A lone tryptophan marks one edge of the site this nanobody aims at, a helical, alanine-rich surface dotted with charged residues. The target is an S-adenosylmethionine decarboxylase related protein from Pseudomonadota. Nothing here comes from the bench: the structures and all changes in binding are a model's predictions.

Target sequence: MAVPCTTVRAMQGLHLTADLHGCRCAPRWLLDADALGRACLDAVRAAGLQAVGRLFHSFPATAHGPGGVTATVLLAESHLCIHTWPERRAVTLDVYVCNFGADHSAQAHALMDALLALFEPAGVQRHALRRGAPLVPGDGRHDAADLPHDPFPA

Starting nanobody: DVQLVESGGGLVQPGGSLRLSCAASGFTLRSFVMGWFRQAPGKEREFIGAIDRFSDEAYYAISERGRFTISRDNSKNTLYLQMNSLRPEDTAVYYCAALVLVLDPEGFARFYWYWGQGTLVTVSS

The two are predicted to dock like this:
Amino acid sequence: MAVPCTTVRAMQGLHLTADLHGCRCAPRWLLDADALGRACLDAVRAAGLQAVGRLFHSFPATAHGPGGVTATVLLAESHLCIHTWPERRAVTLDVYVCNFGADHSAQAHALMDALLALFEPAGVQRHALRRGAPLVPGDGRHDAADLPHDPFPA
Amino acid sequence: DVQLVESGGGLVQPGGSLRLSCAASGFTLRSFVMGWFRQAPGKEREFIGAIDRFSDEAYYAISERGRFTISRDNSKNTLYLQMNSLRPEDTAVYYCAALVLVLDPEGFARFYWYWGQGTLVTVSS
């Protein structure tokens, strides 16, 4: 039985972003690249996604405070990225699933929620963006200003 | 004493509806990511969906969208799964679950789903 083309070819990627404020978590989740990185990998597994690569980097301390962590986990169908700001107890992160071949939107939400549980923020600003819209046909056009600003409206 | 107790399962005819409940005790339900899983005979446990801690919006695996609705009542510390247009393929043990974060002995985070005992749903004539 052939897989229906419309279900397989629905390129409606989901890009979740979150800005976390007043994180009440243990400081190691903001400061320790190894601890945070392993937590991210385990959250990916628990959410039902597959990690295929990773990079975690700690910034050195400065006169203004301890350095944060920047991290990415490559997923079979996209990525998770995090940046921590220990001096402000803040985190910026995003989860993107391209949904090529199968819809992973529920798993992306579960991953975001697991990470919110890790950081215990007092406040969260969140967005969900659709990604991967076909370009609007245009004769000879290459200027992004002539394309829809948001081909995947929220 | 932390418990998740599912109820509301039973025998139902194809096309019917069923509402499952999951009573949580020993913890506050909104403090965790709460979701539903099911396991049909001979198959792996399948994620149905979960509910956002903050917004009461639920998210679902695509195959169950539109037939199943997850909700919660924080005043009763209870999670619900409304199932409509049931089919024989929906026969399974249904599990309420909480996503738990624990530390291993070395202090590293481990995430896992803590499941209740489950409630059997049988869809058959």
């Amino acid at each position: 039985m052939a897989v229906p083309c419309t279900t397989v070819r629905a390129m409606q990627g989901l890009h979740l972003t979150a800005d976390l404020h007043g994180c009440r978590c243990a400081p190691r989740w903001l400061l320790d690249a190894d601890a945070l990185g392993r937590a991210c990998l385990d959250a990916v597994r628990a959410a039902g996604l597959q990690a295929v690569g990773r990079l975690f980097h700690s910034f050195p301390a400065t006169a203004h405070g301890p350095g944060g962590v920047t991290a990415t986990v490559l997923l079979a169908e996209s990525h998770l990225c995090i940046h921590t700001w220990p001096e402000r107890r803040a985190v910026t992160l995003d989860v993107y699933v391209c949904n090529f071949g199968a819809d992973h939107s529920a798993q992306a939400h579960a991953l975001m929620d697991a990470l919110l549980a890790l950081f215990e923020p007092a406040g969260v600003q969140r967005h969900a963006l659709r990604r991967g819209a076909p370009l609007v046909p245009g004769d000879g056009r290459h200027d992004a200003a002539d394309l829809p600003h948001d081909p995947f409206p929220a | 004493d932390v418990q998740l107790v599912e109820s509301g399962g039973g025998l139902v005819q194809p096309g019917g509806s069923l509402r499952l409940s999951c009573a949580a005790s020993g913890f506050t339900l909104r403090s965790f990511v709460m979701g539903w899983f099911r396991q049909a005979p001979g198959k792996e446990r399948e994620f149905i969906g979960a509910i956002d801690r903050f917004s009461d919006e639920a998210y679902y695996a695509i195959s169950e969208r539109g037939r199943f609705t997850i909700s919660r009542d924080n005043s009763k510390n209870t999670l619900y799964l409304q199932m409509n247009s049931l089919r024989p393929e929906d026969t399974a043990v249904y599990y309420c679950a909480a996503l738990v974060l624990v530390l291993d002995p070395e202090g590293f985070a481990r995430f896992y789903w803590y499941w209740g005992q489950g409630t059997l749903v049988t869809v058959s004539s």

Numbering runs sequentially along each chain, with no antibody scheme. At the start, the binder's CDR3 loop reaches from the target's R28 and W29 across to A46 and L118, while CDR1 and CDR2 gather around the target's D113. Each mutant is made from the best design so far, and all substitutions are in the binder.

## Mutant 1: L103F

L103, in CDR3, rests against the target's W29. Replacing it with phenylalanine is predicted to weaken binding.

The new ring still meets W29, and binder R53 picks up target D113, but binder L99 and F111 lose the target's A114 and L118, respectively. The extra bulk may nudge the loop out of place.

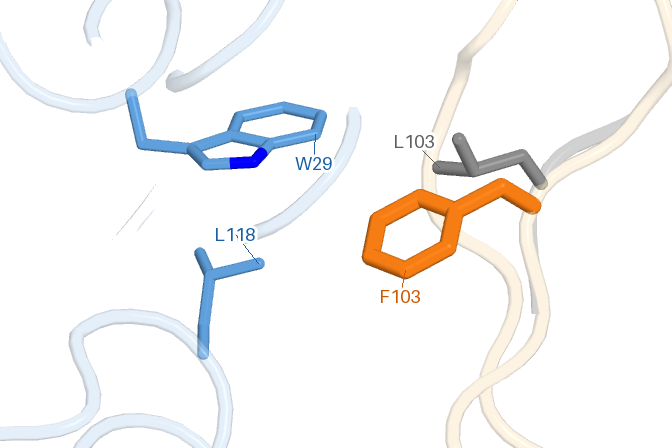
L103F beside target W29 and L118, with the old side chain gray, the new one orange and target residues blue. Only one of the repeated predictions is pictured each time, with dashes for its possible hydrogen bonds; some don't hold up in repeat predictions, and the text doesn't count them.

## Mutant 2: E106Y and G107M

Both substitutions put large side chains into CDR3, where E106 grazes the target's R28 and G107 makes a backbone hydrogen bond to it. Computed binding drops sharply.

Neither new residue keeps a lasting contact, and binder F108 and A109 slip off target A35 and A39. The loop may depend on glycine's flexibility, though either substitution could be responsible.

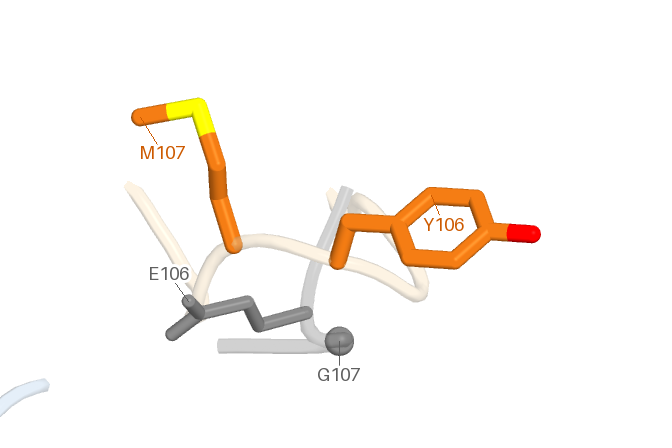
G107M and E106Y, with the old binder overlaid on the new pose and no target residue near enough to draw.

## Mutant 3: A109G

This removes the methyl group that CDR3's A109 tucks against the target's W29 and A39. By the model, the mutant is far less likely to bind.

No reliable complex emerges, so there are no new contacts to inspect. Glycine plausibly leaves a gap and loosens the loop.

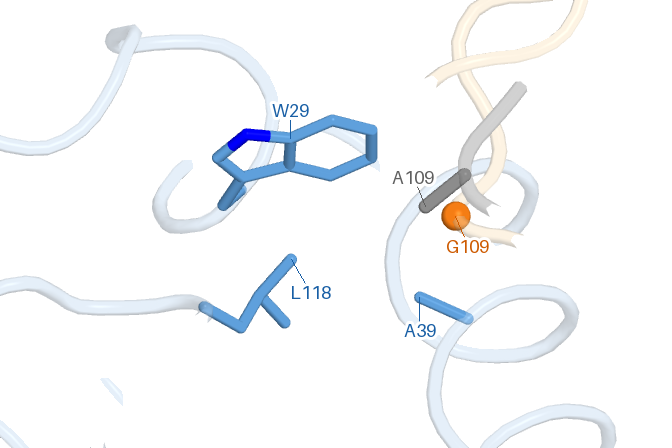
A109G overlaid on the earlier pose, with target W29, A39 and L118.

## Mutant 4: L99Y and F111K

In CDR3, tyrosine replaces L99, which touches the target's A114. Lysine replaces F111, which nestles among target A39, D42, A43, A114 and L118 and makes backbone hydrogen bonds to D42 and R45. Together they are predicted to weaken binding severely.

The model cannot place the binder with confidence. Burying a charge in a largely nonpolar pocket is a likely cost, but L99Y may contribute.

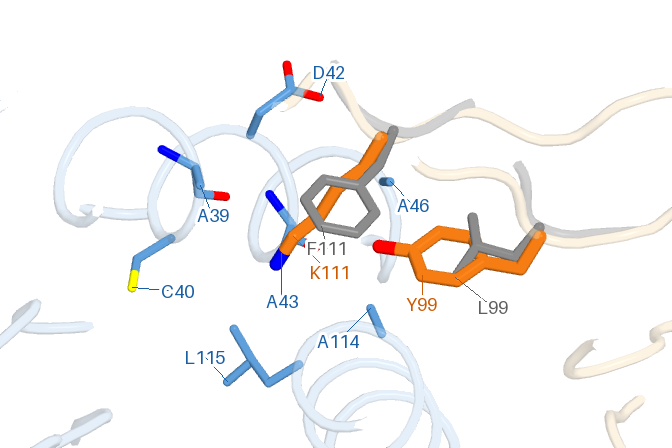
F111K and L99Y overlaid on the earlier pose, near target A39, D42, A43 and A114.

## Mutant 5: G107D

Aspartate replaces the CDR3 glycine whose backbone bonds to the target's R28. Computed binding goes down.

D107 forms a salt bridge with R28, but the backbone bond is gone, binder A109 and F111 lose target A39, and F111 also loses target L118. An exposed charge pair seems poor compensation for disturbed packing.

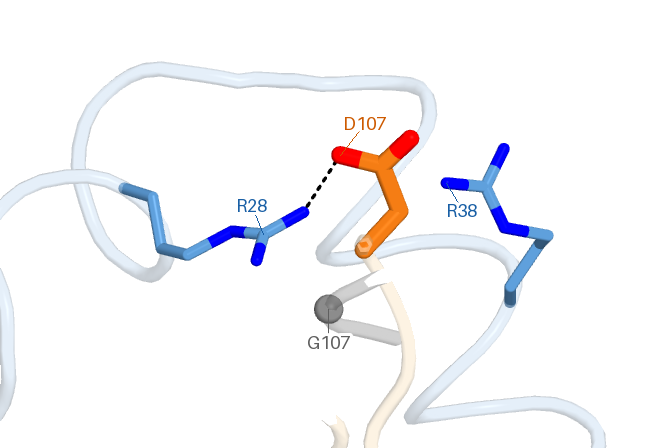
G107D with target R28 and R38.

## Mutant 6: F111M

Here F111 changes alone, putting methionine into the pocket around the target's A43 and A114. The model finds binding much less likely.

It settles on no dependable arrangement. Since methionine is also hydrophobic, the pocket probably needs something more specific, such as phenylalanine's flat, rigid shape.

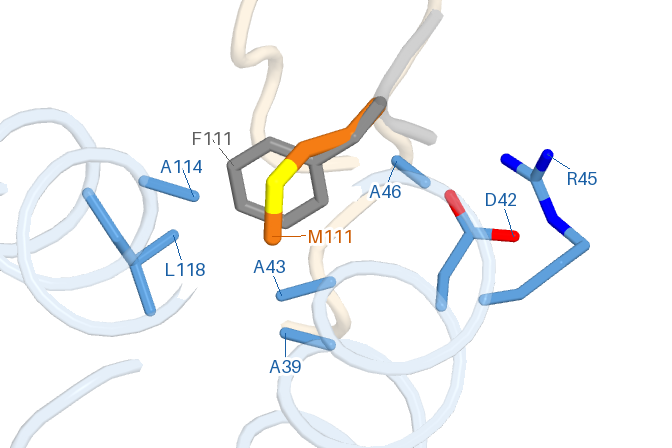
F111M overlaid on the earlier pose, among target A39, D42, A43, A114 and L118.

## Mutant 7: L101I and R110K

These are conservative CDR3 swaps: L101 lies against the target's L118, and R110 only brushes its D42. The pair is predicted to strengthen binding, and both are carried forward.

I101 touches target A117 as well as L118, while K110 stays marginal and binder A109 loses target A39. Isoleucine's branching may fit the helix better, though its effect is not isolated.

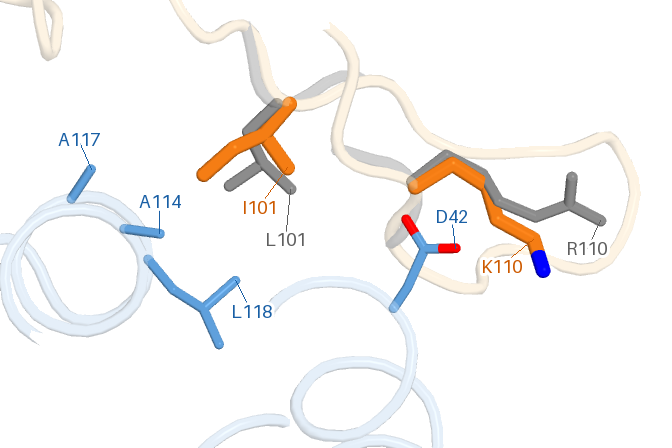
L101I and R110K with target D42, A114, A117 and L118.

## Mutant 8: Y59K, F111Y and W113G

Three aromatic residues change. CDR2's Y59 spans the target's A106, H109, A110 and D113 and hydrogen-bonds to D113, F111 fills its pocket, and CDR3's W113 bonds to the backbone of target A46. Computed binding falls steeply.

The model offers no trustworthy complex. Disturbing several anchors at once probably costs too much, and it leaves open whether tyrosine alone could replace F111.

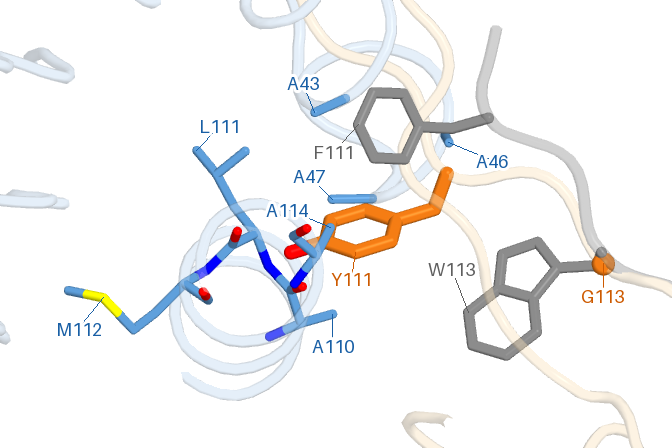
F111Y and W113G overlaid on the earlier pose, near target A43, A46, A110 and A114.

## Mutant 9: V33I, D52L and Y112E

CDR1's V33 touches the target's D113. CDR2's D52 sits near that same negative charge while forming a salt bridge with target R126, and CDR3's Y112 has no stable contact. With all three replaced, computed binding goes up, making this the best design so far.

I33 reaches target D113 and A114, L52 lies against target H109 and D113, and E112 stays free. Binder F47 gains target Q107 and binder R53 gains a backbone bond to D113, although Y59 lets go of target A110 and D113. Relief of the repulsion between aspartates plausibly outweighs the lost salt bridge, but the credit cannot be divided.

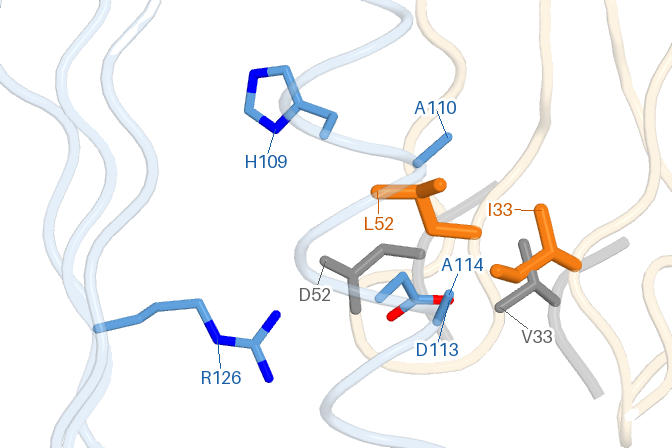
D52L and V33I with target H109, A110, D113, A114 and R126.

## Mutant 10: S55G and E106H

S55, in CDR2, makes no lasting contact, and E106 only skims the target's R28. Changing them to glycine and histidine makes binding far less likely, by the model.

Neither newcomer engages the target, while binder F47 loses target Q107 and L52 loses target H109. These small shifts do not explain so large a drop.

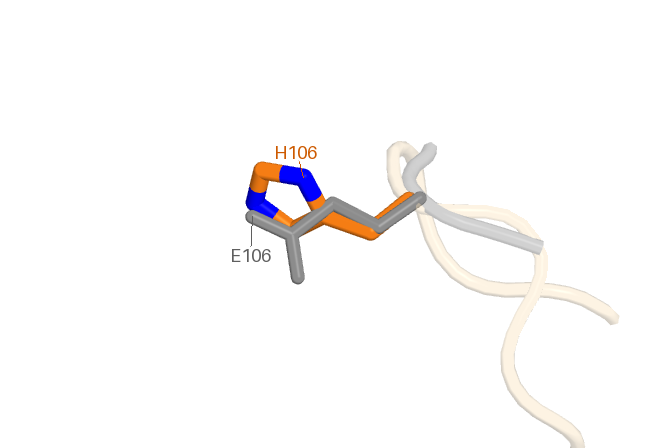
E106H, with no target residue close enough to show.

## Mutant 11: I33H, L52K and F111L

Polar side chains replace I33 and L52, both touching the target's D113, and leucine takes over F111's pocket. The predicted result is much weaker binding.

With the binder's position uncertain, there is no evidence that K52 pairs with D113. Loss of the phenylalanine ring is a reasonable suspect, given F111M.

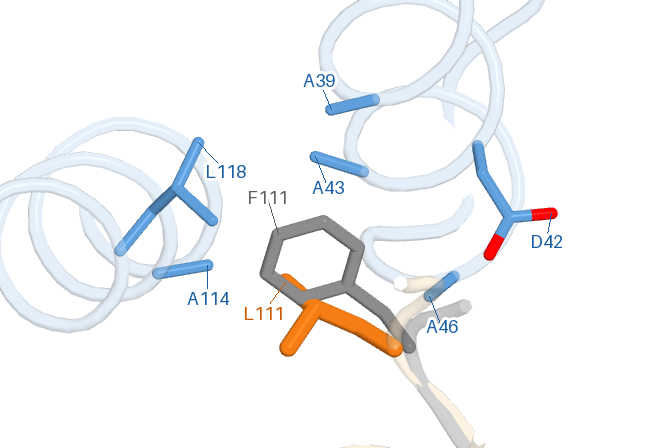
F111L overlaid on the earlier pose, among target A39, A43, A114 and L118.

## Mutant 12: K110R and F111I

K110, at the fringe of the target's D42, returns to arginine, while the pocket residue F111 becomes isoleucine. Computed binding plunges.

No convincing complex forms. Arginine was tolerated in the starting design, so the likelier cause is that isoleucine cannot fill the ring's space.

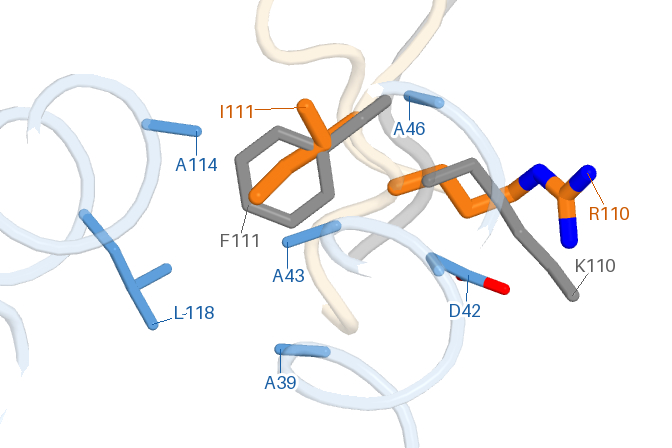
F111I and K110R with target A39, D42, A43, A114 and L118.

## Mutant 13: L52I, S55K and G107S

L52 touches the target's H109 and D113, S55 has no steady partner, and G107 supplies the backbone bond to target R28. These substitutions are predicted to weaken binding greatly.

The pose is too uncertain to read. Every mutant that replaces G107 has fared worse, hinting that the loop needs glycine, but the CDR2 changes may matter too.

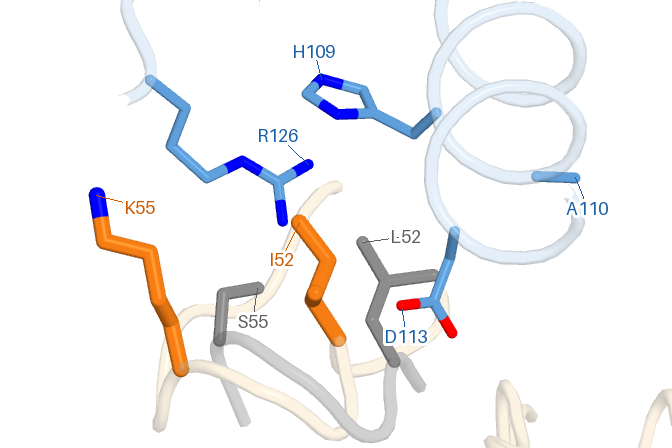
L52I and S55K with target H109, A110, D113 and R126.

## Mutant 14: I33H, F108Y and F111D

I33 contacts the target's D113 and A114, CDR3's F108 leans on its A35 and R38, and F111 occupies the pocket beside its D42. The model rates the triple mutant far less likely to bind.

It finds no clear docking position. Aspartate in a nonpolar pocket next to another acid is probably costly, and the other substitutions cannot be judged separately.

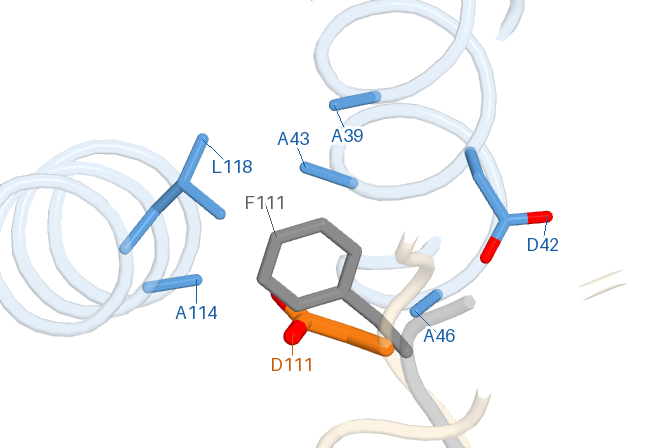
F111D overlaid on the earlier pose, among target A39, D42, A43 and A114.

## Mutant 15: L52S

Serine replaces the CDR2 leucine lying against the target's H109 and D113. Computed binding rises, and S52 joins the best design so far.

S52 hydrogen-bonds to D113. Binder Y59 recovers its own bond to D113 and its contact with target A110, and L99 regains target A114. The contacts that I33, F47 and R53 gained in mutant 9 disappear. A small, neutral hydrogen-bond donor seems to suit the aspartate while leaving room for Y59.

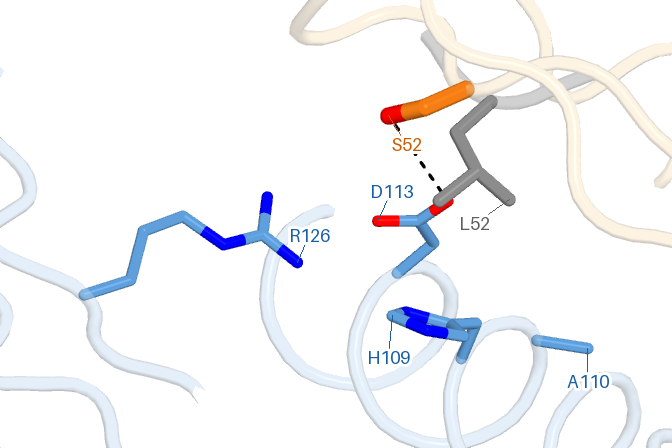
L52S with target H109, A110, D113 and R126.

## Mutant 16: Y59Q and A109F

Glutamine replaces Y59, which stretches along the target helix from A106 to D113, and phenylalanine replaces A109, next to target W29. Predicted binding weakens dramatically.

The binder has no well-defined placement. Losing tyrosine's broad face, crowding W29, or both could explain it.

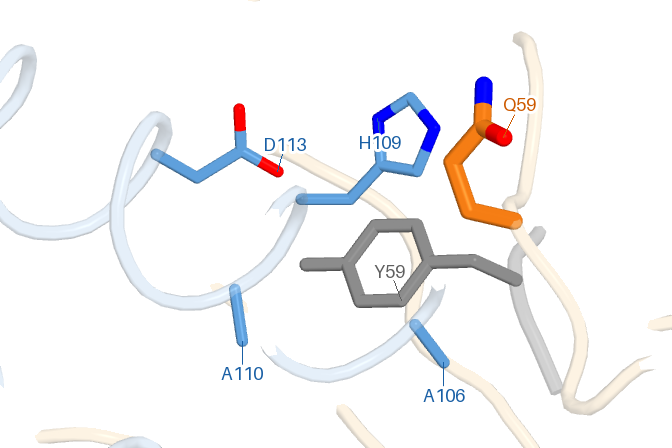
Y59Q with target A106, H109, A110 and D113.

## Mutant 17: A109M and W113Y

A109, against the target's W29, grows to methionine, and W113, bonded to the backbone of target A46, becomes tyrosine. This mutant is less likely to bind, by the model.

M109 keeps W29 and reaches target L118, while Y113 keeps the hydrogen bond and also rests on A46. However, binder L99, I101 and F111 lose target A114, L118 and A39, respectively. The new contacts may come at their neighbours' expense.

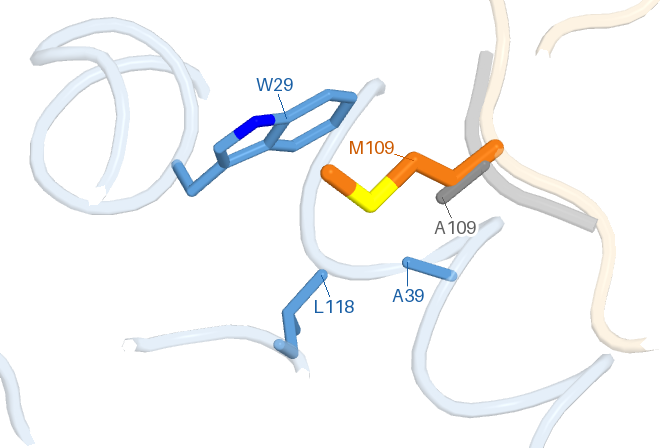
A109M with target W29, A39 and L118.

## The final design

The best design overall is mutant 15, which carries V33I, D52S, L101I, R110K and Y112E. It is predicted to bind far better than the start, with a confidently modelled interface.

Final sequence: DVQLVESGGGLVQPGGSLRLSCAASGFTLRSFIMGWFRQAPGKEREFIGAISRFSDEAYYAISERGRFTISRDNSKNTLYLQMNSLRPEDTAVYYCAALVIVLDPEGFAKFEWYWGQGTLVTVSS

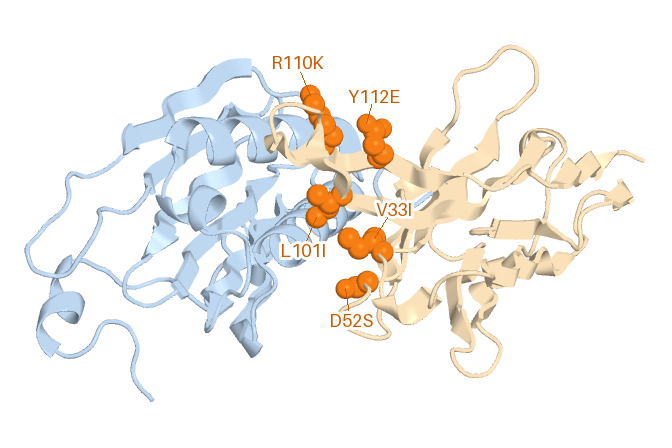
The final complex, with the target pale blue, the binder pale orange and side chains that differ from the start as orange spheres.

## What this target wants

The predictions favor a CDR3 anchored by phenylalanine at 111, in the pocket lined by the target's A39, A43, A114 and L118. Around it they favor aliphatic side chains at 99 and 101, a small alanine at 109 against target W29, and glycine at 107 for the backbone bond to target R28. Binder F108 and W113 extend this surface, though neither is changed alone.

Around the target's D113, the preferred arrangement is a pair of neutral hydroxyls, from serine at 52 and tyrosine at 59, flanked by the binder's hydrophobic I33 and F54. Framework residues add to the rim, with F47 on target A106 and both I62 and R65 at target D103.

The predictions argue against replacing F111 or G107, resizing A109, putting phenylalanine at 103 and, probably, setting an acid beside the target's D113. They also suggest that a new salt bridge or contact is a poor trade when it loosens the packing CDR3 already has.